# Side-chain changes in a minibinder against an HTH marR-type domain-containing protein

Target, an HTH marR-type domain-containing protein: MRARADEGSDSGESTGPVAETRWLNGDELAAWLANSAIMISLPAALDARMQREAQLTFFEYMVLSVLSEQPDRTMQMSALAARTAASLSRLSHVVGRLEKRGLLARKRIPGSGRRTTATLTEAGYDVVVAAAPGHVAAVREYLIDDLGPQELAALRRIGAAVDTAIKRGQPDAGSAASSPGEGAVDGQTPTIHPASQPPADTLIVTPRGPAGQEPDQP

Starting minibinder: GRIEAHNDNYQWWLFQAKAFVVPLREQVKKARAAGDDALAERLQAQLDELKALIERTWIAYLERLRELKREEGLDTSEVDELLAEARRR

Predicted complex (target, then binder):
């Protein structure tokens, strides 16, 4: 029987739907609190390890990785700032540090006035390639290797279900809501950093090979 | 504000996704150098799917950013240009 919270007064049955809160039960609350490791502890541990092993912050690695995928490993600074969702000021500071380390170079675009490009150097490319195995090892150590096939599949389903549920609350998900505010989007989880994703035909970054034999309970 | 939170969420997601582009690319190269064409094709498909996901997420991020800027009365011309470019790909 789900817990019911009657409206305000205990003097009668005057409740509407708003008075019935579906509080989490003990198993649901335990699962929710356990999820905090993924939302909070895991990102912090990954960033700290990247800094120790590769001498890069998350943001620095991201900047170098974005450039590594570009033609000629070059982007305009304004485009790079937009691509990394950073202010130009923050990006310029970070790029300056990376440039002093020889990992990228800035160059003014001739004839464009103040436009500047950032280009990944060979040393910068080598650094981003060299950092990748350690990051993969960290993801395996902190999350993946302790999960059996059933748990991996469940993790993928949970991520997809959460993304789908969030999309249903957005105005563009077929809702007639046209309010300027963001009441339908779950802005109440500031510790979750994944960007919103397109609907169900979007690949979530998880392996999709055939499931092995189901192990015992996770 | 909401724009900053949206940017922070996208940055973290982008890091998670981008951190696996380089490893997959290097694994494809290794499989091809070893002559394991079946493995190389499977890994290439994973890389292609990841890149497509990154591009779709970029478009969705820009669409939401444009909405947020409009609600705050901010200029959207840069976002509009980025959307046009991304949709041409």
């Amino acid at each position: 029987m789900r817990a019911r919270a009657d409206e305000g007064s205990d003097s009668g049955e005057s409740t509407g739907p708003v008075a019935e809160t579906r509080w989490l039960n003990g198993d649901e609350l335990a699962a929710w609190l356990a999820n905090s490791a993924i939302m909070i502890s895991l990102p912090a541990a990954l960033d700290a390890r990247m800094q120790r092993e590769a001498q890069l912050t998350f943001f620095e690695y991201m900047v170098l990785s974005v450039l590594s995928e570009q033609p000629d490993r070059t982007m305009q600074m304004s485009a790079l700032a937009a691509r990394t969702a950073a202010s130009l000021s923050r990006l310029s500071h970070v790029v300056g540090r990376l440039e002093k380390r020889g990992l990228l170079a800035r160059k003014r675009i001739p004839g464009s006035g103040r436009r500047t490009t950032a280009t990944l150097t060979e040393a910068g490319y080598d650094v981003v390639v060299a950092a990748a195995p350690g990051h993969v090892a960290a993801v395996r150590e902190y999350l993946i290797d302790d999960l059996g096939p059933q748990e991996l599949a469940a993790l993928r389903r949970i991520g997809a279900a959460v993304d789908t549920a969030i999309k249903r609350g957005q105005p563009d998900a077929g809702s007639a809501a046209s309010s300027p505010g963001e009441g339908a989007v779950d802005g109440q989880t500031p510790t979750i950093h994944p960007a919103s994703q397109p609907p169900a035909d979007t690949l979530i970054v998880t392996p999709r090979g055939p499931a092995g034999q189901e192990p015992d309970q996770p | 504000g909401r724009i900053e939170a949206h940017n922070d969420n996208y940055q973290w997601w982008l890091f998670q996704a981008k951190a696996f582009v380089v490893p997959l690319r290097e694994q494809v190269k290794k499989a091809r150098a070893a002559g394991d064409d079946a493995l190389a094709e499977r890994l290439q498909a994973q890389l292609d799917e990841l890149k497509a996901l990154i591009e779709r997420t970029w478009i969705a991020y820009l669409e939401r950013l444009r909405e947020l800027k409009r609600e705050e009365g901010l200029d959207t011309s840069e976002v509009d240009e980025l959307l046009a470019e991304a949709r041409r790909r």

All structures and shifts in binding were predicted by computation, and none was confirmed by measurement.

## The first helix and the binder's periphery

The first candidate carried Asp8Ala, at a position in the binder's first helix that had no stable contact with the target. Following this change, the binder was predicted to bind more tightly than the starting design. Ala8 made no stable contact either, but the pose shifted and binder Leu82 met target Ala82. Alanine may have helped by favoring the helix. This candidate became the reference, the best design so far, on which later changes were made until another improved on it.

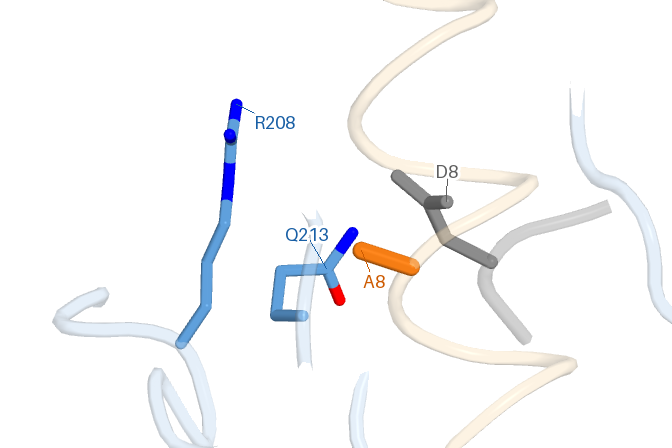
Asp8Ala with target Arg208 and Gln213, showing the old side chain in gray, the new one in orange and target residues in blue. Throughout, dashed lines are the polar contacts of just the one model drawn; a bond that most other predictions lack is treated as absent in the text.

Arg70Met and Arg87Lys altered the second and third helices, where neither arginine held a lasting target contact. The pair was modelled as neutral for binding and was not kept. Although binder Leu82 left target Ala82, neither new side chain engaged the target, consistent with both lying outside the interface.

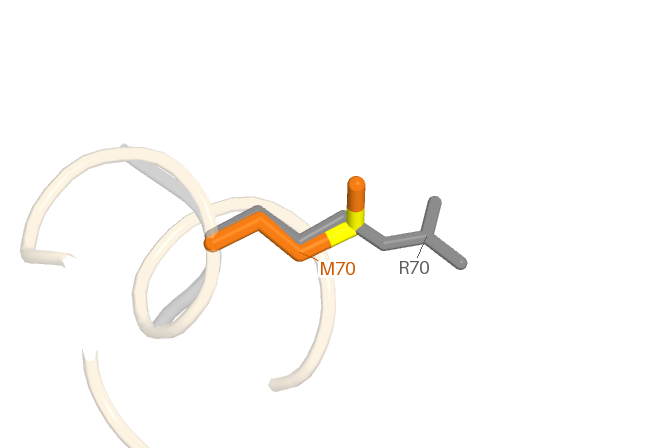
Arg70Met, with the old binder laid onto the new pose and no target residue near enough to draw.

## The target-facing stretch of the first helix

Gln11Val and Ala19Arg were made together. Binder Gln11 had rested against target Phe59, Met62 and Ala85 and hydrogen-bonded to the backbone of Thr84 and Ala85, while binder Ala19 had touched target His135. This candidate was computed to bind far more weakly than the reference. In a different pose, Val11 retained only target Ala85, and Arg19 formed a salt bridge with target Asp47 while also contacting Phe58, Tyr61 and His135. Lost hydrogen bonds, added bulk at position 19, or both could have been responsible.

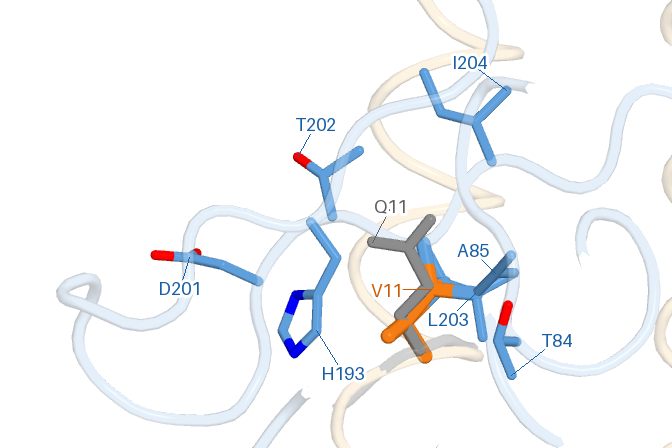
Gln11Val, with the old binder laid onto the new pose, near target residues including Thr84, Ala85 and His193.

Asn9Tyr replaced a side chain that only grazed target Pro198. The resulting binder was expected to bind less tightly. The tyrosine lay against target Ile192, Pro198 and Pro199, so contact was gained, which did not explain the loss. This proline-rich part of the target may be too mobile to reward extra packing.

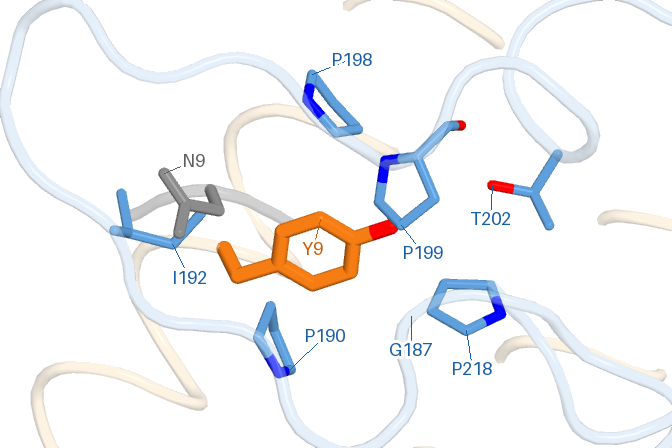
Asn9Tyr among target residues including Ile192, Pro198 and Pro199.

Trp13Asn removed a large ring that made only glancing contact with target Ser196. It was modelled as a large downgrade to binding. Asn13 had no stable partner, and the binder adopted a different pose. So little direct contact was lost that the tryptophan may instead have supported the binder's own structure, a role for which small, polar asparagine is poorly suited.

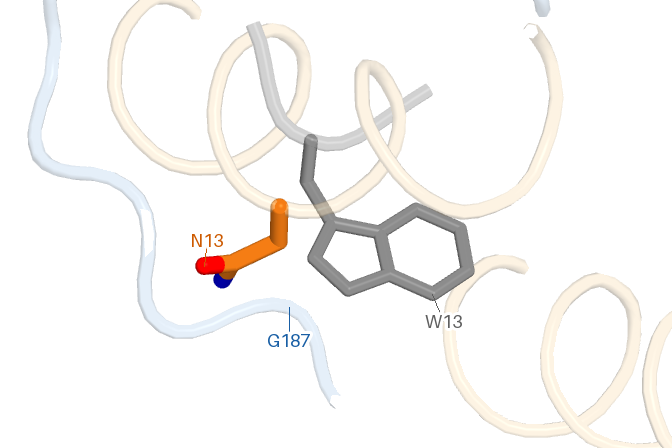
Trp13Asn near target Gly187, with the old binder laid onto the new pose.

Phe15Asn changed a residue seated among target Met50, Phe58, Tyr61 and His135. Predicted binding became far weaker. No reliable pose emerged, so new contacts could not be assigned. Asparagine probably could neither fill this largely hydrophobic pocket nor offset the cost of burying its amide.

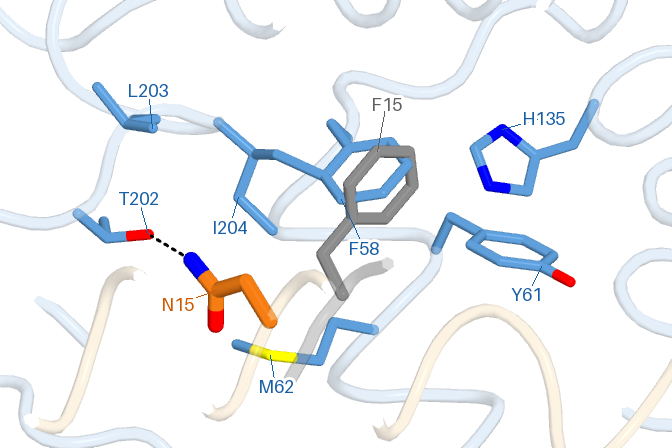
Phe15Asn with target residues including Phe58, Tyr61, Met62 and His135.

## The binder's ends and position 11

Ala5Glu placed a charge early in the first helix, where alanine had no persistent target contact. Following this change, the binder was predicted to bind less tightly. Glu5 also lacked a partner. As the pose shifted, binder Pro23 reached target Val136 and binder Lys29 hydrogen-bonded to target Tyr125, while binder Leu82 left target Ala82. These mixed effects offered no clear explanation.

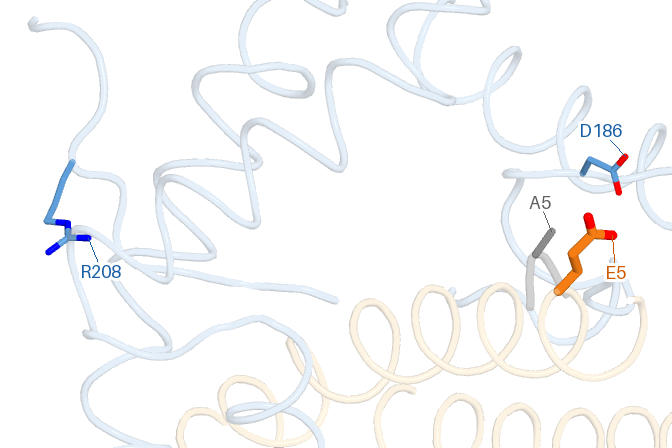
Ala5Glu with target Asp186 and Arg208.

Arg87Thr replaced a third-helix arginine that made no stable contact with the target. It was computed to be neutral for binding, and the reference stood. Thr87 was likewise unengaged, suggesting a tolerant position. The hydrogen bond from binder Lys29 to target Tyr125 appeared again, without evident benefit.

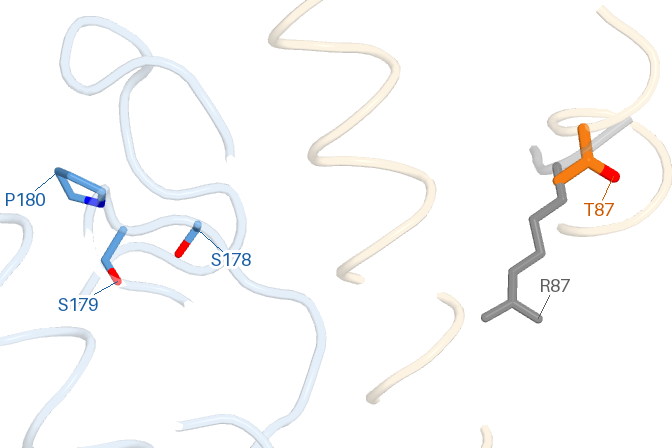
Arg87Thr with target Ser178, Ser179 and Pro180.

Gln11Ile and Arg87Val paired a change at that same arginine with removal of the glutamine that lay against target Phe59, Met62 and Ala85 and bonded to the nearby backbone. This binder was expected to bind far more weakly. Its pose was different, with Ile11 touching only target Ala85 and Val87 unengaged. Because position 87 had tolerated other residues, Gln11Ile was the likelier cause, though it was not tested alone. Like valine, isoleucine has no side-chain group that can form hydrogen bonds.

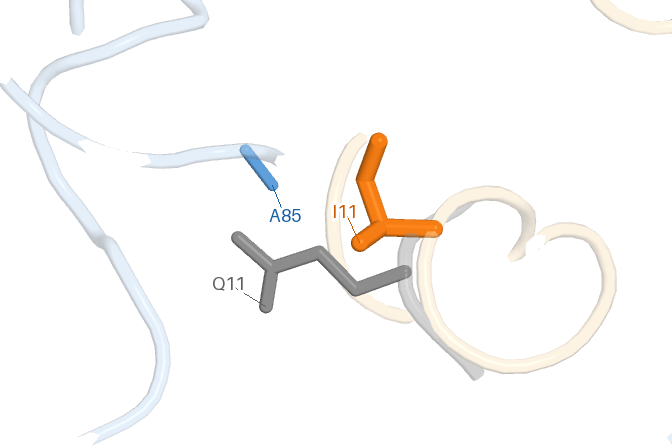
Gln11Ile beside target Ala85, with the old binder laid onto the new pose.

## The contact with target Ser65 and Val66

Lys18Met changed a first-helix residue lying across target Ser65 and Val66. It was modelled as a large upgrade to binding and joined Asp8Ala in the reference. Met18 kept both contacts and added target Glu69. Nearby, binder Arg25 gained a hydrogen bond to target Ser68 and packing against Glu69, and binder Lys29 bonded to target Tyr125. Methionine is long and flexible like lysine but uncharged, so it probably covered the target's valine without the cost of partly burying a charge.

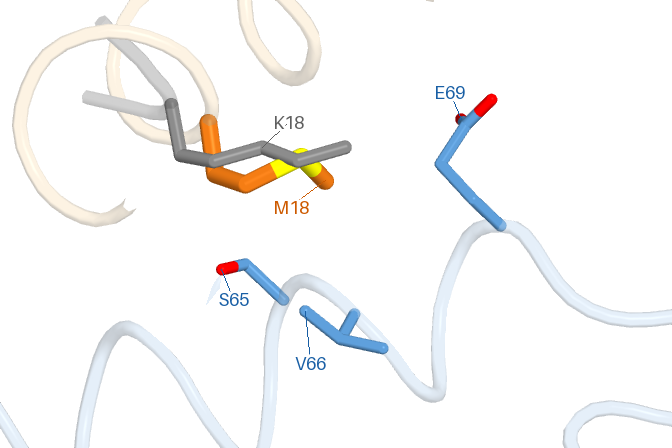
Lys18Met with target Ser65, Val66 and Glu69.

## The margins of the second helix

Leu53Val shortened a second-helix side chain with no lasting target contact. The binder was predicted to bind about as tightly as the reference, which was retained. Val53 made no stable contact either, and the smaller hydrophobic residue appeared to be tolerated.

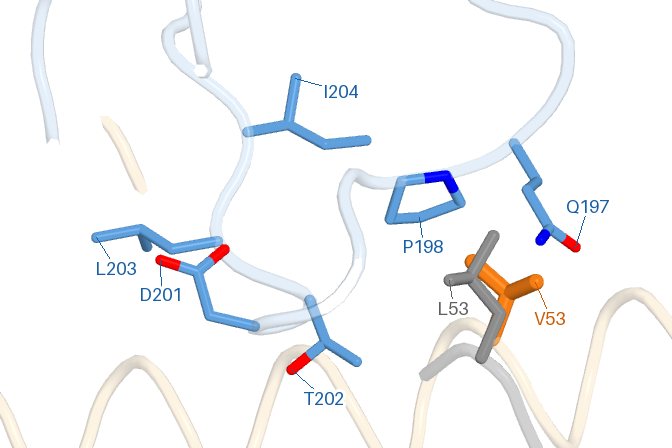
Leu53Val with target residues including Gln197, Pro198 and Ile204.

Leu39Thr and Arg56Asn were combined in the same helix. Binder Leu39 had no stable partner, whereas Arg56 lay against target Asp186 in a salt bridge. The pair was computed to be neutral for binding and was not carried forward. Neither new residue engaged the target, suggesting that the salt bridge had contributed little, as is common for charge pairs exposed to water.

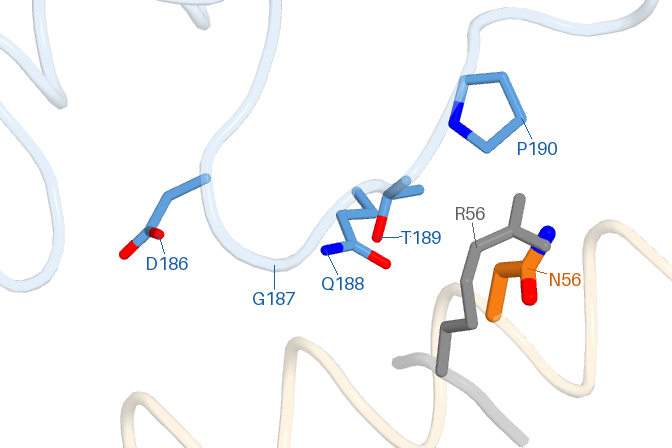
Arg56Asn beside the target segment from Asp186 to Pro190.

## Contacts around target Ala85 and Ala132

Tyr10Glu removed a first-helix ring that rested on target Ala85. Following this change, the modelled binder bound far more weakly. Glu10 only brushed target His193. Binder Asn7 lost target Ala85, and target Phe59 and Met62 exchanged contact with binder Gln11 for binder Phe15, while binder Ala19 met target Phe58. The tyrosine had probably helped seat this part of the helix on a small nonpolar surface that a carboxylate suited poorly.

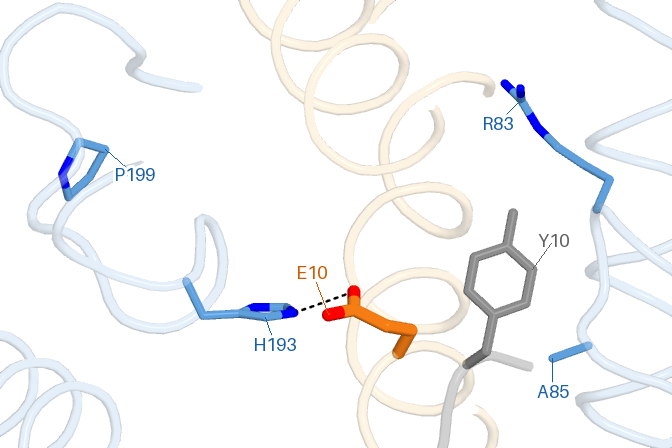
Tyr10Glu with target Arg83, Ala85, His193 and Pro199.

The next candidate carried Pro23Phe in the first helix and Lys51Arg in the second. The proline had touched target Ala132, and the lysine had formed a salt bridge with target Glu69. The binder was predicted to bind more tightly, and both changes entered the reference. Phe23 covered target Ala132, Pro133 and Val136, and Arg51 preserved the salt bridge. Binder Gln16 gained a hydrogen bond to target His135, while binder Arg25 lost its packing against target Glu69. Broader hydrophobic coverage and removal of a proline from a helix were plausible reasons, but neither change was tested separately.

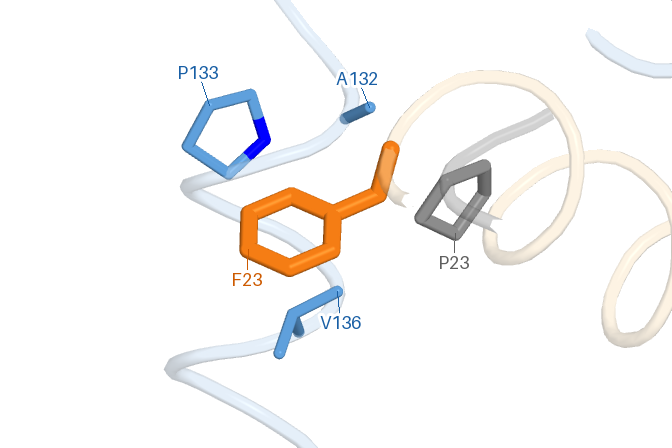
Pro23Phe with target Ala132, Pro133 and Val136.

Trp58Phe reduced the size of a second-helix ring that lay against target Ala82 and Arg83. It was modelled as neutral for binding, and the tryptophan stayed. The phenylalanine kept both contacts, and binder Asn9 reached target Pro207. A smaller aromatic ring seemed sufficient for this surface.

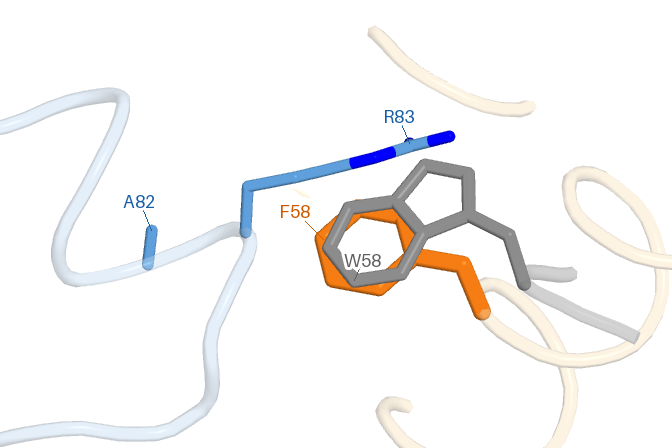
Trp58Phe in the binder, with target Ala82 and Arg83.

Gln11Gly removed the side chain that touched target Phe59, Met62 and Ala85 and hydrogen-bonded to Arg90 and the backbone of Thr84 and Ala85. The binder was computed to bind more weakly. Gly11 scarcely reached target Met62, which binder Phe15 now contacted. This single change supported the inference that glutamine's reach and polar tip mattered, since glycine, valine and isoleucine all lack them.

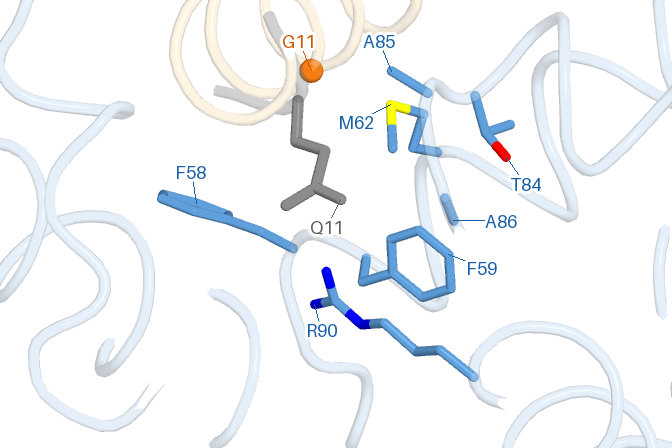
Gln11Gly with target residues including Phe59, Met62, Thr84, Ala85 and Arg90.

## The interface as a whole

The best design of the series carried Asp8Ala, Lys18Met, Pro23Phe and Lys51Arg, and was predicted to bind far more tightly than the starting design.

Its sequence was: GRIEAHNANYQWWLFQAMAFVVFLREQVKKARAAGDDALAERLQAQLDELRALIERTWIAYLERLRELKREEGLDTSEVDELLAEARRR

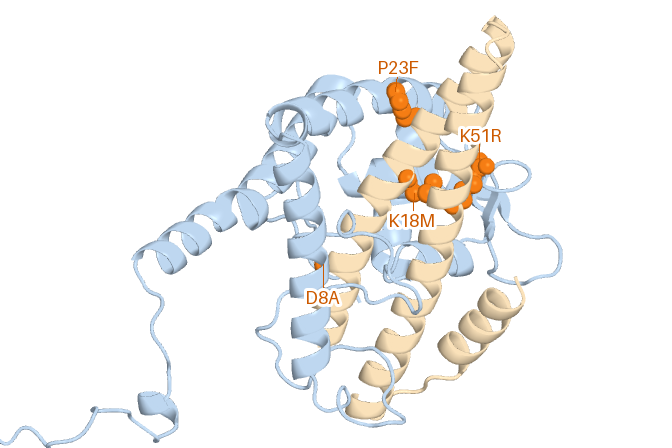
The whole final complex, with the target in pale blue, the binder in pale orange and side chains that differ from the start as orange spheres.

The predictions favored an interface carried mainly by the binder's first helix. They preferred aromatic residues at positions 10 and 15, against target Ala85 and the pocket around target Phe58 respectively, and glutamine at 11 to hydrogen-bond with the target's backbone. They also favored uncharged methionine at 18 over target Val66, and phenylalanine at 23 in combination with arginine at 51, which paired with target Glu69. Alanine at 8 and tryptophan at 13 were preferred despite little direct contact, and either tryptophan or phenylalanine served at 58.

Binder positions 39, 53, 56, 70 and 87 tolerated the substitutions tried. The predictions argued against glutamate at 5 or 10, tyrosine at 9, asparagine at 13 or 15, and every candidate that gave up the glutamine at 11.